Engineer: How does a nanobody grip a mostly helical surface where greasy side chains lie among charged ones? The target is a DUF1127 domain-containing protein from Rhodobacteraceae bacterium HTCC2150.

Target sequence: MTYVNLTQTQNGFLANLMDTLSSTFAKIGQDLIKKRMYRITVKELSALSGSELADLGIHRAQIRSIAYEGAYGAE

Starting nanobody: EVQLVESGGGLVQTGDSLRLSCAASGSTSFHVLMAWFRQAPGKQRELVARVNVFGYTNYADFAKVRFTISRDTAKQTVYLQMSSLRPEDTAVYYCAVIAGGRLYWGQGTQVTVSS

The two are predicted to dock like this:
């Protein structure tokens, strides 16, 4: 039983480690995508004229909040 | 550089549903914001809905219940699902996108709702 217990312990440890690494990498990837998309959204909206922003229903003061809420959510 | 092809407009009856499509093509595939506008005869062009790159939507008050904007980033296409159409929804519907720091407009598609 000792070999079986060690094997199950190592398999459980490796499974938990793999789950932790996968979830950590997924979170890092999501955060990088959100940060890139935030920066691009701010840059592209800021390049529009005041009349173009007004057509979209956007005031220039709202650009950062729109980009932030889009990337990170309302809460 | 960005070309917009609108489709799905036409003549329908009150209470019908209609789905508009707008496919963006050109040198870039990234669009930070896509939107639908409409302009009825004798009225100013007005925002119907917009969707940003993250899928967050914003609707005009008249559209909040009956219309749904969505986008398919892989196809570079924005949709407007219109339900429970009324004669006052009769307008030319325009698609708009932001790409490369510029605002691009489609030529419009006519939607006519008969009573």
């Amino acid at each position: 039983m000792t070999y079986v217990n060690l094997t199950q312990t190592q398999n459980g440890f490796l499974a938990n480690l793999m789950d932790t690494l996968s979830s950590t990498f997924a979170k890092i990837g999501q955060d990088l995508i959100k940060k890139r998309m935030y920066r691009i959204t701010v840059k592209e909206l800021s390049a529009l004229s005041g009349s173009e922003l007004a057509d979209l229903g956007i005031h220039r003061a709202q650009i950062r909040s729109i980009a932030y809420e889009g990337a990170y959510g309302a809460e | 550089e960005v070309q917009l092809v609108e489709s799905g407009g036409g003549l329908v009856q009150t209470g019908d549903s209609l789905r508009l499509s707008c496919a963006a093509s050109g040198s870039t595939s990234f669009h930070v914001l896509m939107a639908w506008f409409r302009q009825a005869p004798g009225k100013q062009r007005e925002l119907v809905a917009r969707v940003n790159v993250f899928g967050y939507t914003n609707y005009a008050d008249f559209a909040k219940v009956r219309f749904t904007i969505s986008r398919d980033t892989a196809k570079q296409t924005v949709y407007l699902q219109m339900s429970s159409l009324r004669p006052e929804d009769t307008a030319v519907y325009y698609c708009a996108v932001i790409a490369g720091g510029r605002l691009y407009w489609g030529q419009g598609t006519q939607v006519t709702v008969s009573s």

Analyst: It has to cover the nonpolar groups without stranding charges away from water. All structures here are predicted, and every binding outcome is computed from them rather than measured. Numbering runs sequentially along each chain, not by an antibody scheme.

Engineer: What does Phe54Leu+Tyr56Phe do in the binder's CDR2?

Analyst: The starting design has no reliable placement on the target, so neither original residue has assignable contacts. Predicted binding is about the same, and the placement stays uncertain.

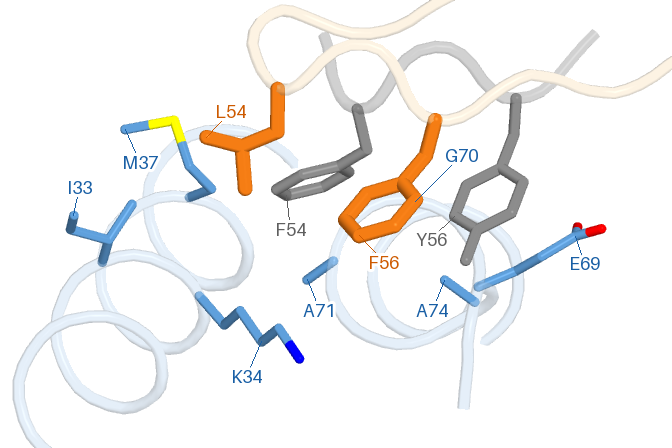
Phe54Leu+Tyr56Phe with target Met37, Glu69 and Gly70, showing old side chains in gray, new ones in orange and target residues in blue. Throughout, dashed lines are the polar contacts of just the one model drawn; the text follows the consensus of the predictions, so the two can differ.

Engineer: And Phe54Pro?

Analyst: Computed binding is essentially unchanged. Proline restricts the backbone, but no dependable docking emerges.

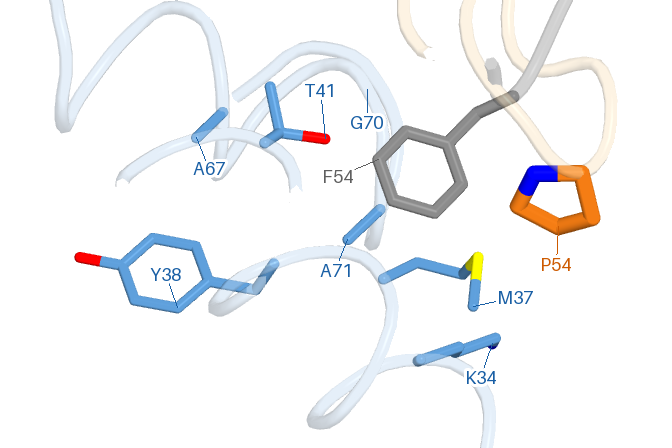
Phe54Pro with target Met37, Thr41 and Gly70.

Engineer: What about Phe54Leu alone?

Analyst: It ties with the parent sequence by the score. With the complex still undefined, that says little about this position.

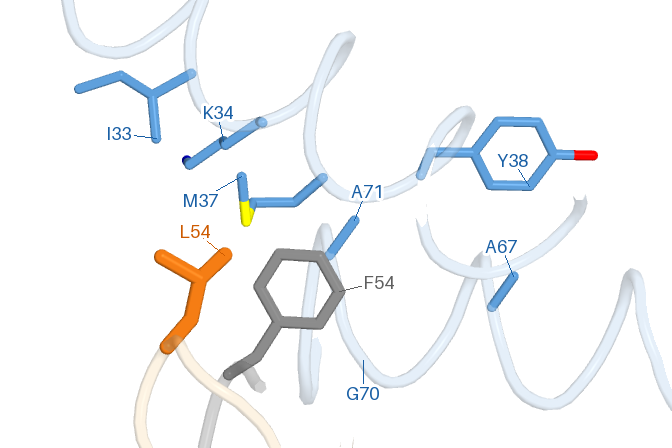
Phe54Leu with target Met37, Gly70 and Ala71.

Engineer: How does Val32Ile+Gly100Glu fare, in CDR1 and CDR3?

Analyst: Neither original residue has known partners, and the pair is expected to leave affinity much as it is. Contacts do appear: Ile32 meets target Thr41, Glu44 and Leu45, and the Glu100 backbone hydrogen-bonds to target Glu44. They bring no clear gain, so the parent sequence stays.

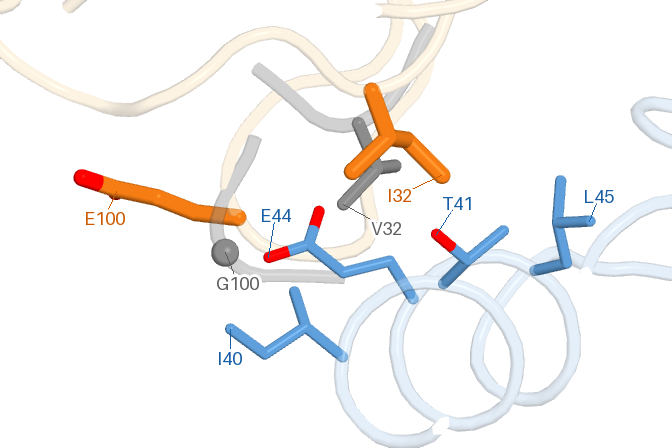
Val32Ile+Gly100Glu with target Thr41, Glu44 and Leu45.

Engineer: Gly100Ala, adding just a methyl group?

Analyst: Predicted binding holds level, and the nanobody's position remains unresolved.

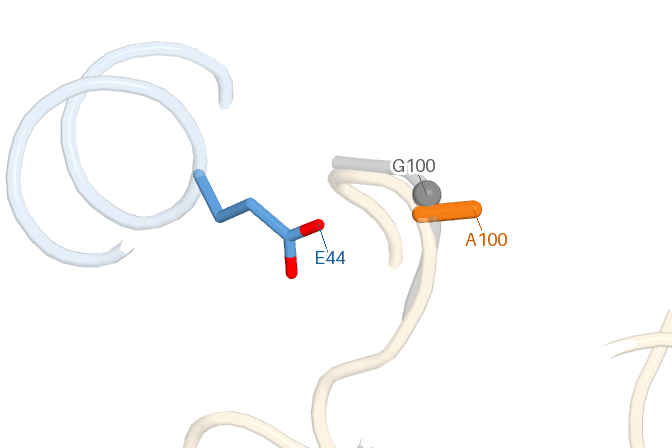
Gly100Ala with target Glu44.

Engineer: Arg102Lys, also in CDR3?

Analyst: It is expected neither to help nor to hurt. The charge is conserved, and neither residue has trustworthy contacts.

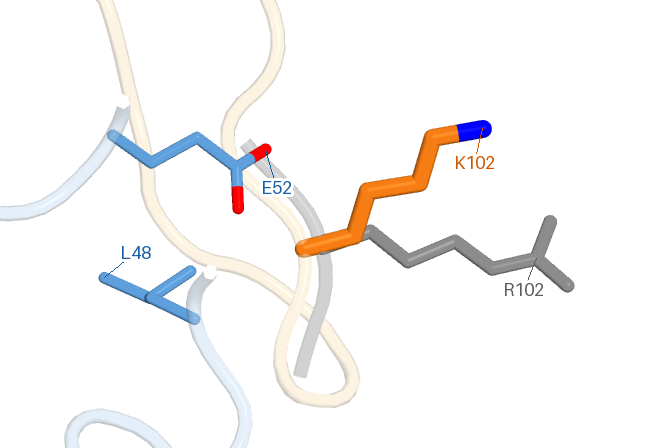
Arg102Lys with target Leu48 and Glu52.

Engineer: What of Phe30Ile+Ile98Leu, in CDR1 and CDR3?

Analyst: Again the original residues have no defined partners. Predicted binding is stronger, and this becomes the parent sequence. Ile30 rests against target Met37, while Leu98 nestles among target Glu44, Leu45 and Leu48. These aliphatic shapes probably suit the nonpolar patches, though neither mutation can be credited separately.

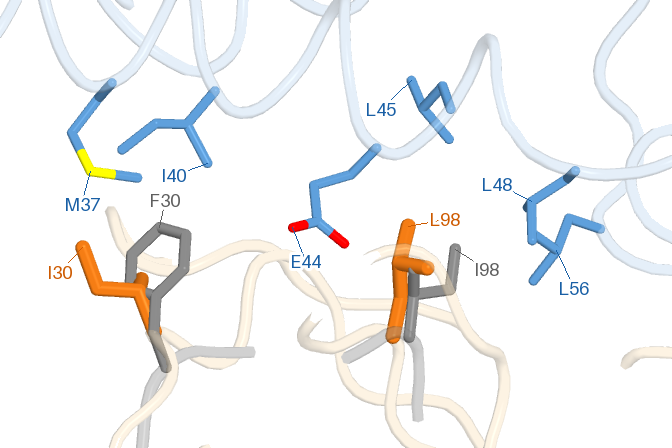
Phe30Ile+Ile98Leu with target Met37, Glu44, Leu45 and Leu48.

Engineer: From there, Tyr56Ile+Gly101Arg?

Analyst: Binder Tyr56 only grazes target Glu69, and the Gly101 backbone hydrogen-bonds to target Glu44. Computed binding goes up sharply, and both mutations are carried forward.

Ile56 just brushes target Gly70. Arg101 keeps the backbone bond and lies against target Lys43 and Ala47, despite sharing the lysine's charge. Binder Leu33 and Arg50 also gain contact with target Leu56, and binder Phe54 with target Thr41. The whole interface seems to seat better, but which mutation drives that is unclear.

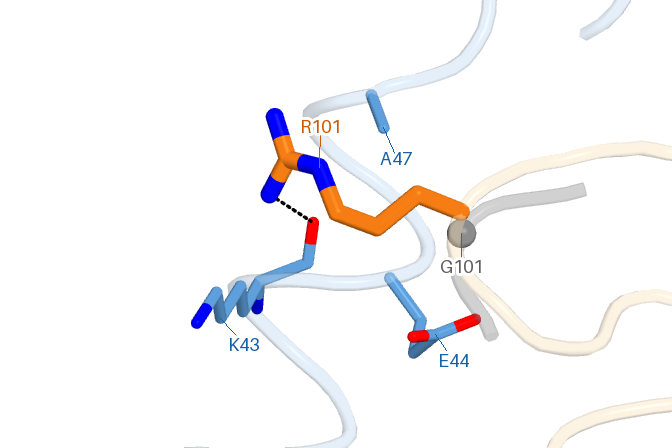
Gly101Arg with target Lys43, Glu44 and Ala47.

Engineer: Thr57Lys, in CDR2?

Analyst: Binder Thr57 has no persistent target contact. The variant is level by the score and is not kept. Lysine finds no steady partner either, so its charge presumably stays in water.

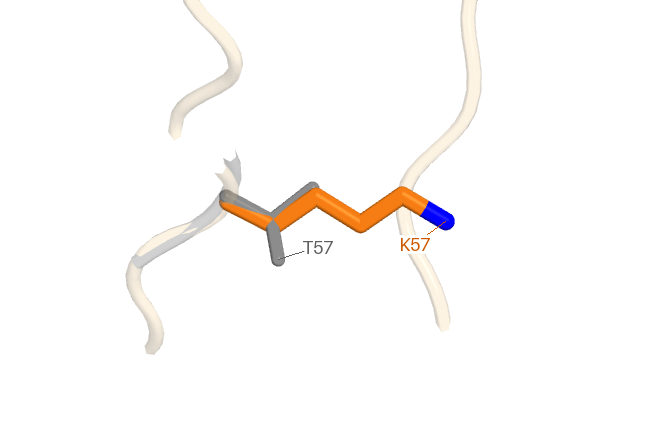
Thr57Lys, with no target residue near enough to draw.

Engineer: And Asn52Asp, in the same loop?

Analyst: Binder Asn52 makes only glancing contact with target Ile66. The mutation is expected to enhance affinity and joins the parent sequence. Asp52 has no consistent target partner, so the contacts do not explain the gain.

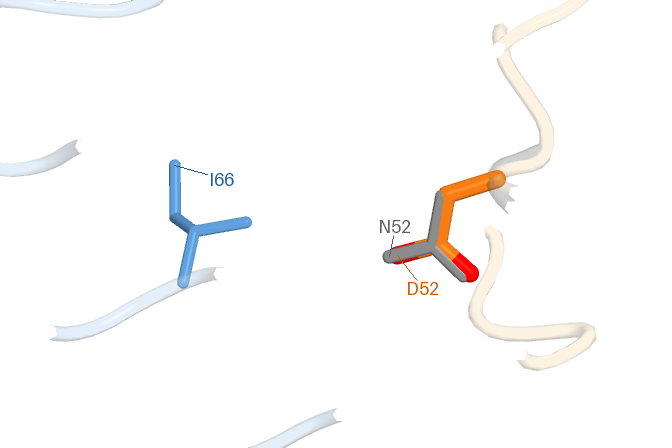
Asn52Asp with target Ile66.

Engineer: What does Phe54Leu do in this background?

Analyst: Binder Phe54 now spans target Met37, Thr41, Gly70 and Ala71. Predicted binding is much weaker, so phenylalanine stays. Of those partners, leucine keeps only Gly70. Binder Leu33 also loses target Leu56, although binder Ile56 picks up target Glu69. The broad ring probably bridges helical surfaces that leucine cannot, a role the earlier, poorly placed variants could not reveal.

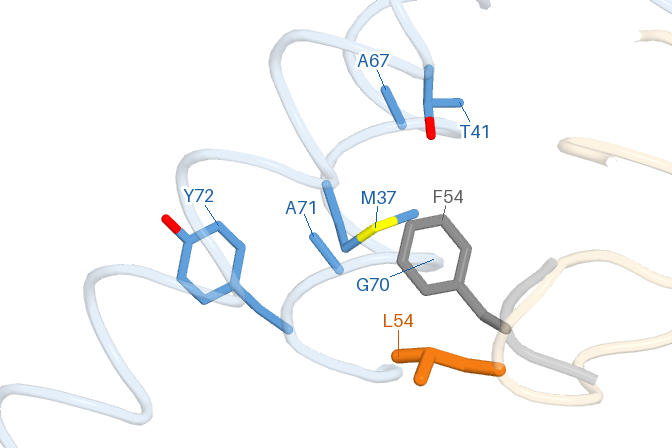
Phe54Leu with target Met37, Thr41, Gly70 and Ala71.

Engineer: How about Val32Thr+Arg50Tyr?

Analyst: Binder Val32 touches target Thr41 and Glu44. Arg50, in CDR2, lies along target Leu56 and Ile58 and hydrogen-bonds to the Leu56 backbone. The pair is expected to reduce affinity greatly and is dropped.

Thr32 keeps valine's partners, but Tyr50 retains only Ile58. Binder Phe54 also loses target Thr41, and Arg101 loses a hydrogen bond to the target's Lys43 backbone. Losing arginine's hold on Leu56 is a plausible cause, though threonine's added polarity may contribute.

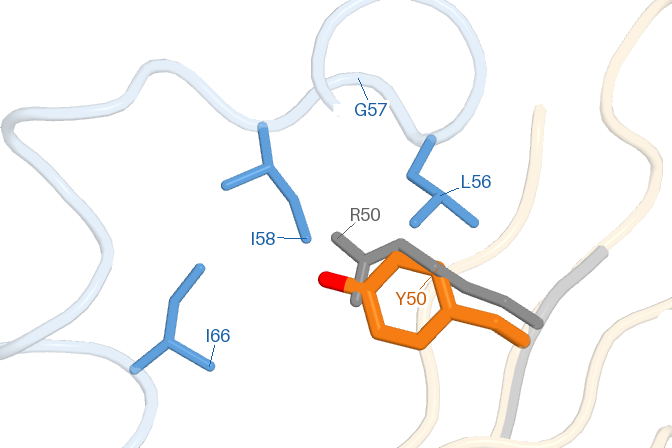
Arg50Tyr with target Leu56, Gly57 and Ile58.

Engineer: Ile30Met+Leu98Glu?

Analyst: Binder Ile30 contacts target Met37, and Leu98 contacts target Glu44, Leu45 and Leu48. This variant is inferior by the score, so the parent sequence stands.

Met30 adds target Ile40, while Glu98 loses Leu45 and brings a negative charge close to Glu44. Binder Arg101 gains a salt bridge to Glu44 and Val32 reaches Leu45, but the hydrogen bonds from binder Gly100 to Glu44 and Arg101 to Lys43 disappear. An acid between leucines and another acid is the likelier culprit, although it is not isolated.

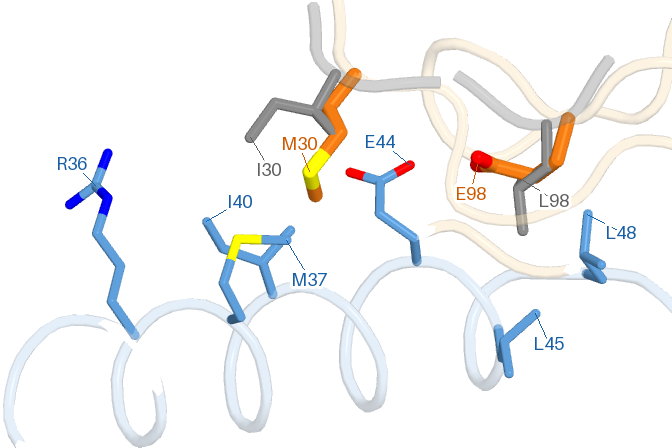
Ile30Met+Leu98Glu with target Met37, Ile40, Glu44 and Leu45.

Engineer: What happens with Arg101Gln?

Analyst: Binder Arg101 leans on target Lys43 and Ala47, bonding to the Lys43 backbone and, through its own backbone, to Glu44. Computed binding hardly moves, and arginine stays. Glutamine loses the Lys43 hydrogen bond but keeps the rest, suggesting that neither that bond nor the charge is essential.

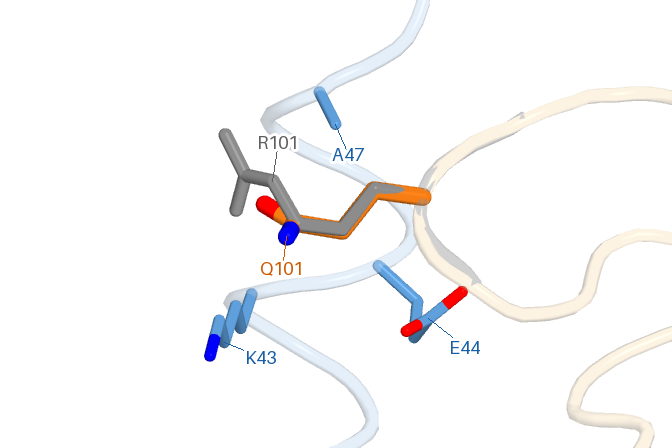
Arg101Gln with target Lys43, Glu44 and Ala47.

Engineer: And Gly100His+Arg101Val?

Analyst: Binder Gly100 bonds to target Glu44 through its backbone, and Arg101 has the contacts just described. Predicted binding is comparable, so neither mutation is adopted. Both backbone bonds to Glu44 survive, and valine still touches Lys43 and Ala47. Main-chain bonding probably explains the tolerance for such different side chains.

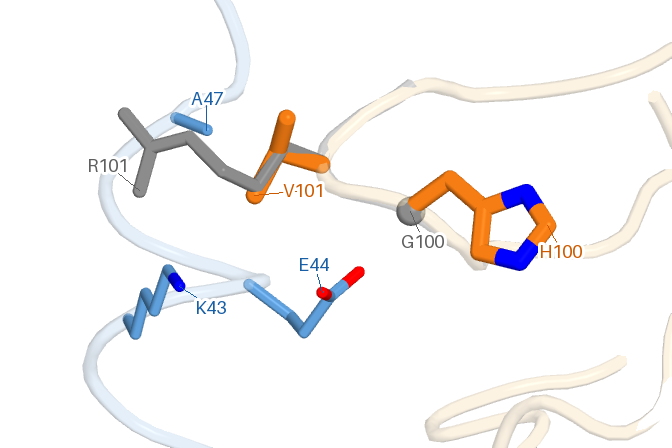
Gly100His+Arg101Val with target Lys43, Glu44 and Ala47.

Engineer: What about Phe54Tyr+Arg101Ser?

Analyst: Binder Phe54 covers target Met37, Thr41, Gly70 and Ala71, while Arg101 engages target Lys43, Glu44 and Ala47. Computed binding goes down steeply, and the variant is set aside.

Tyr54 loses Thr41. Ser101 keeps the backbone bond and adds a side-chain bond to Glu44, but gives up Lys43 and Ala47. The tyrosine hydroxyl may fit poorly, serine may be too small, or both.

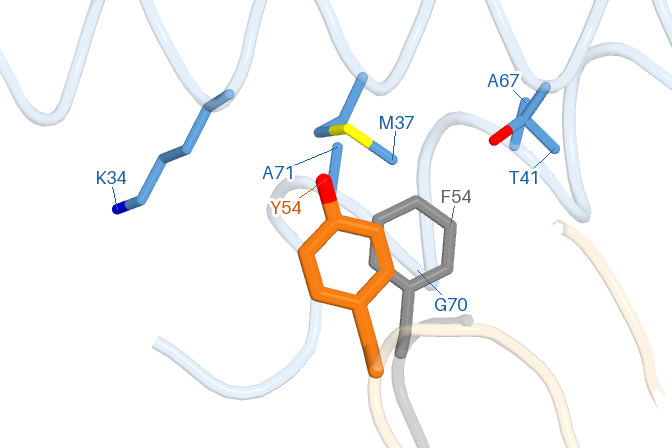
Phe54Tyr with target Met37, Thr41, Gly70 and Ala71.

Engineer: Which design comes out best overall?

Analyst: The one carrying Phe30Ile+Asn52Asp+Tyr56Ile+Ile98Leu+Gly101Arg. Its modelled interface is confident, and its predicted binding is far stronger than the starting design's.

Final sequence: EVQLVESGGGLVQTGDSLRLSCAASGSTSIHVLMAWFRQAPGKQRELVARVDVFGITNYADFAKVRFTISRDTAKQTVYLQMSSLRPEDTAVYYCAVLAGRRLYWGQGTQVTVSS

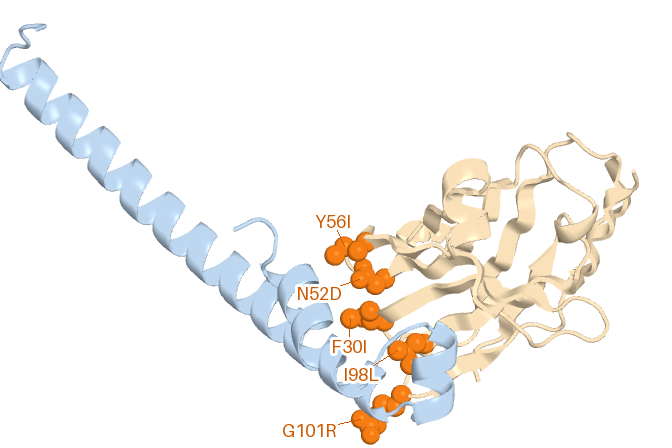
The whole final complex, with the target pale blue, the binder pale orange and side chains that differ from the start as orange spheres.

Engineer: So what does this target want from a binder?

Analyst: The predictions favor nonpolar coverage of its helices, edged with polar contacts. On the binder, that means Phe54 across target Met37, Thr41, Gly70 and Ala71, aliphatic Ile30 against Met37, Val32 against Thr41 and Glu44, and Leu98 against Leu45 and Leu48. Binder Leu33, Arg50 and framework Phe37 and Leu47 surround target Leu56, with Arg50 bonding to its backbone, while framework Arg45 forms a salt bridge with target Asp55.

Binder positions 100 and 101 supply backbone bonds to target Glu44, and 101 accepts arginine, glutamine or valine, all of which reach Lys43 and Ala47. Asp52 is favored for unexplained reasons, and Ile56 comes with a large predicted gain despite little contact.

The predictions argue most directly against shrinking Phe54 to leucine. On evidence from paired mutations only, they also disfavor an acid at 98, tyrosine at 50 or 54, and serine at 101.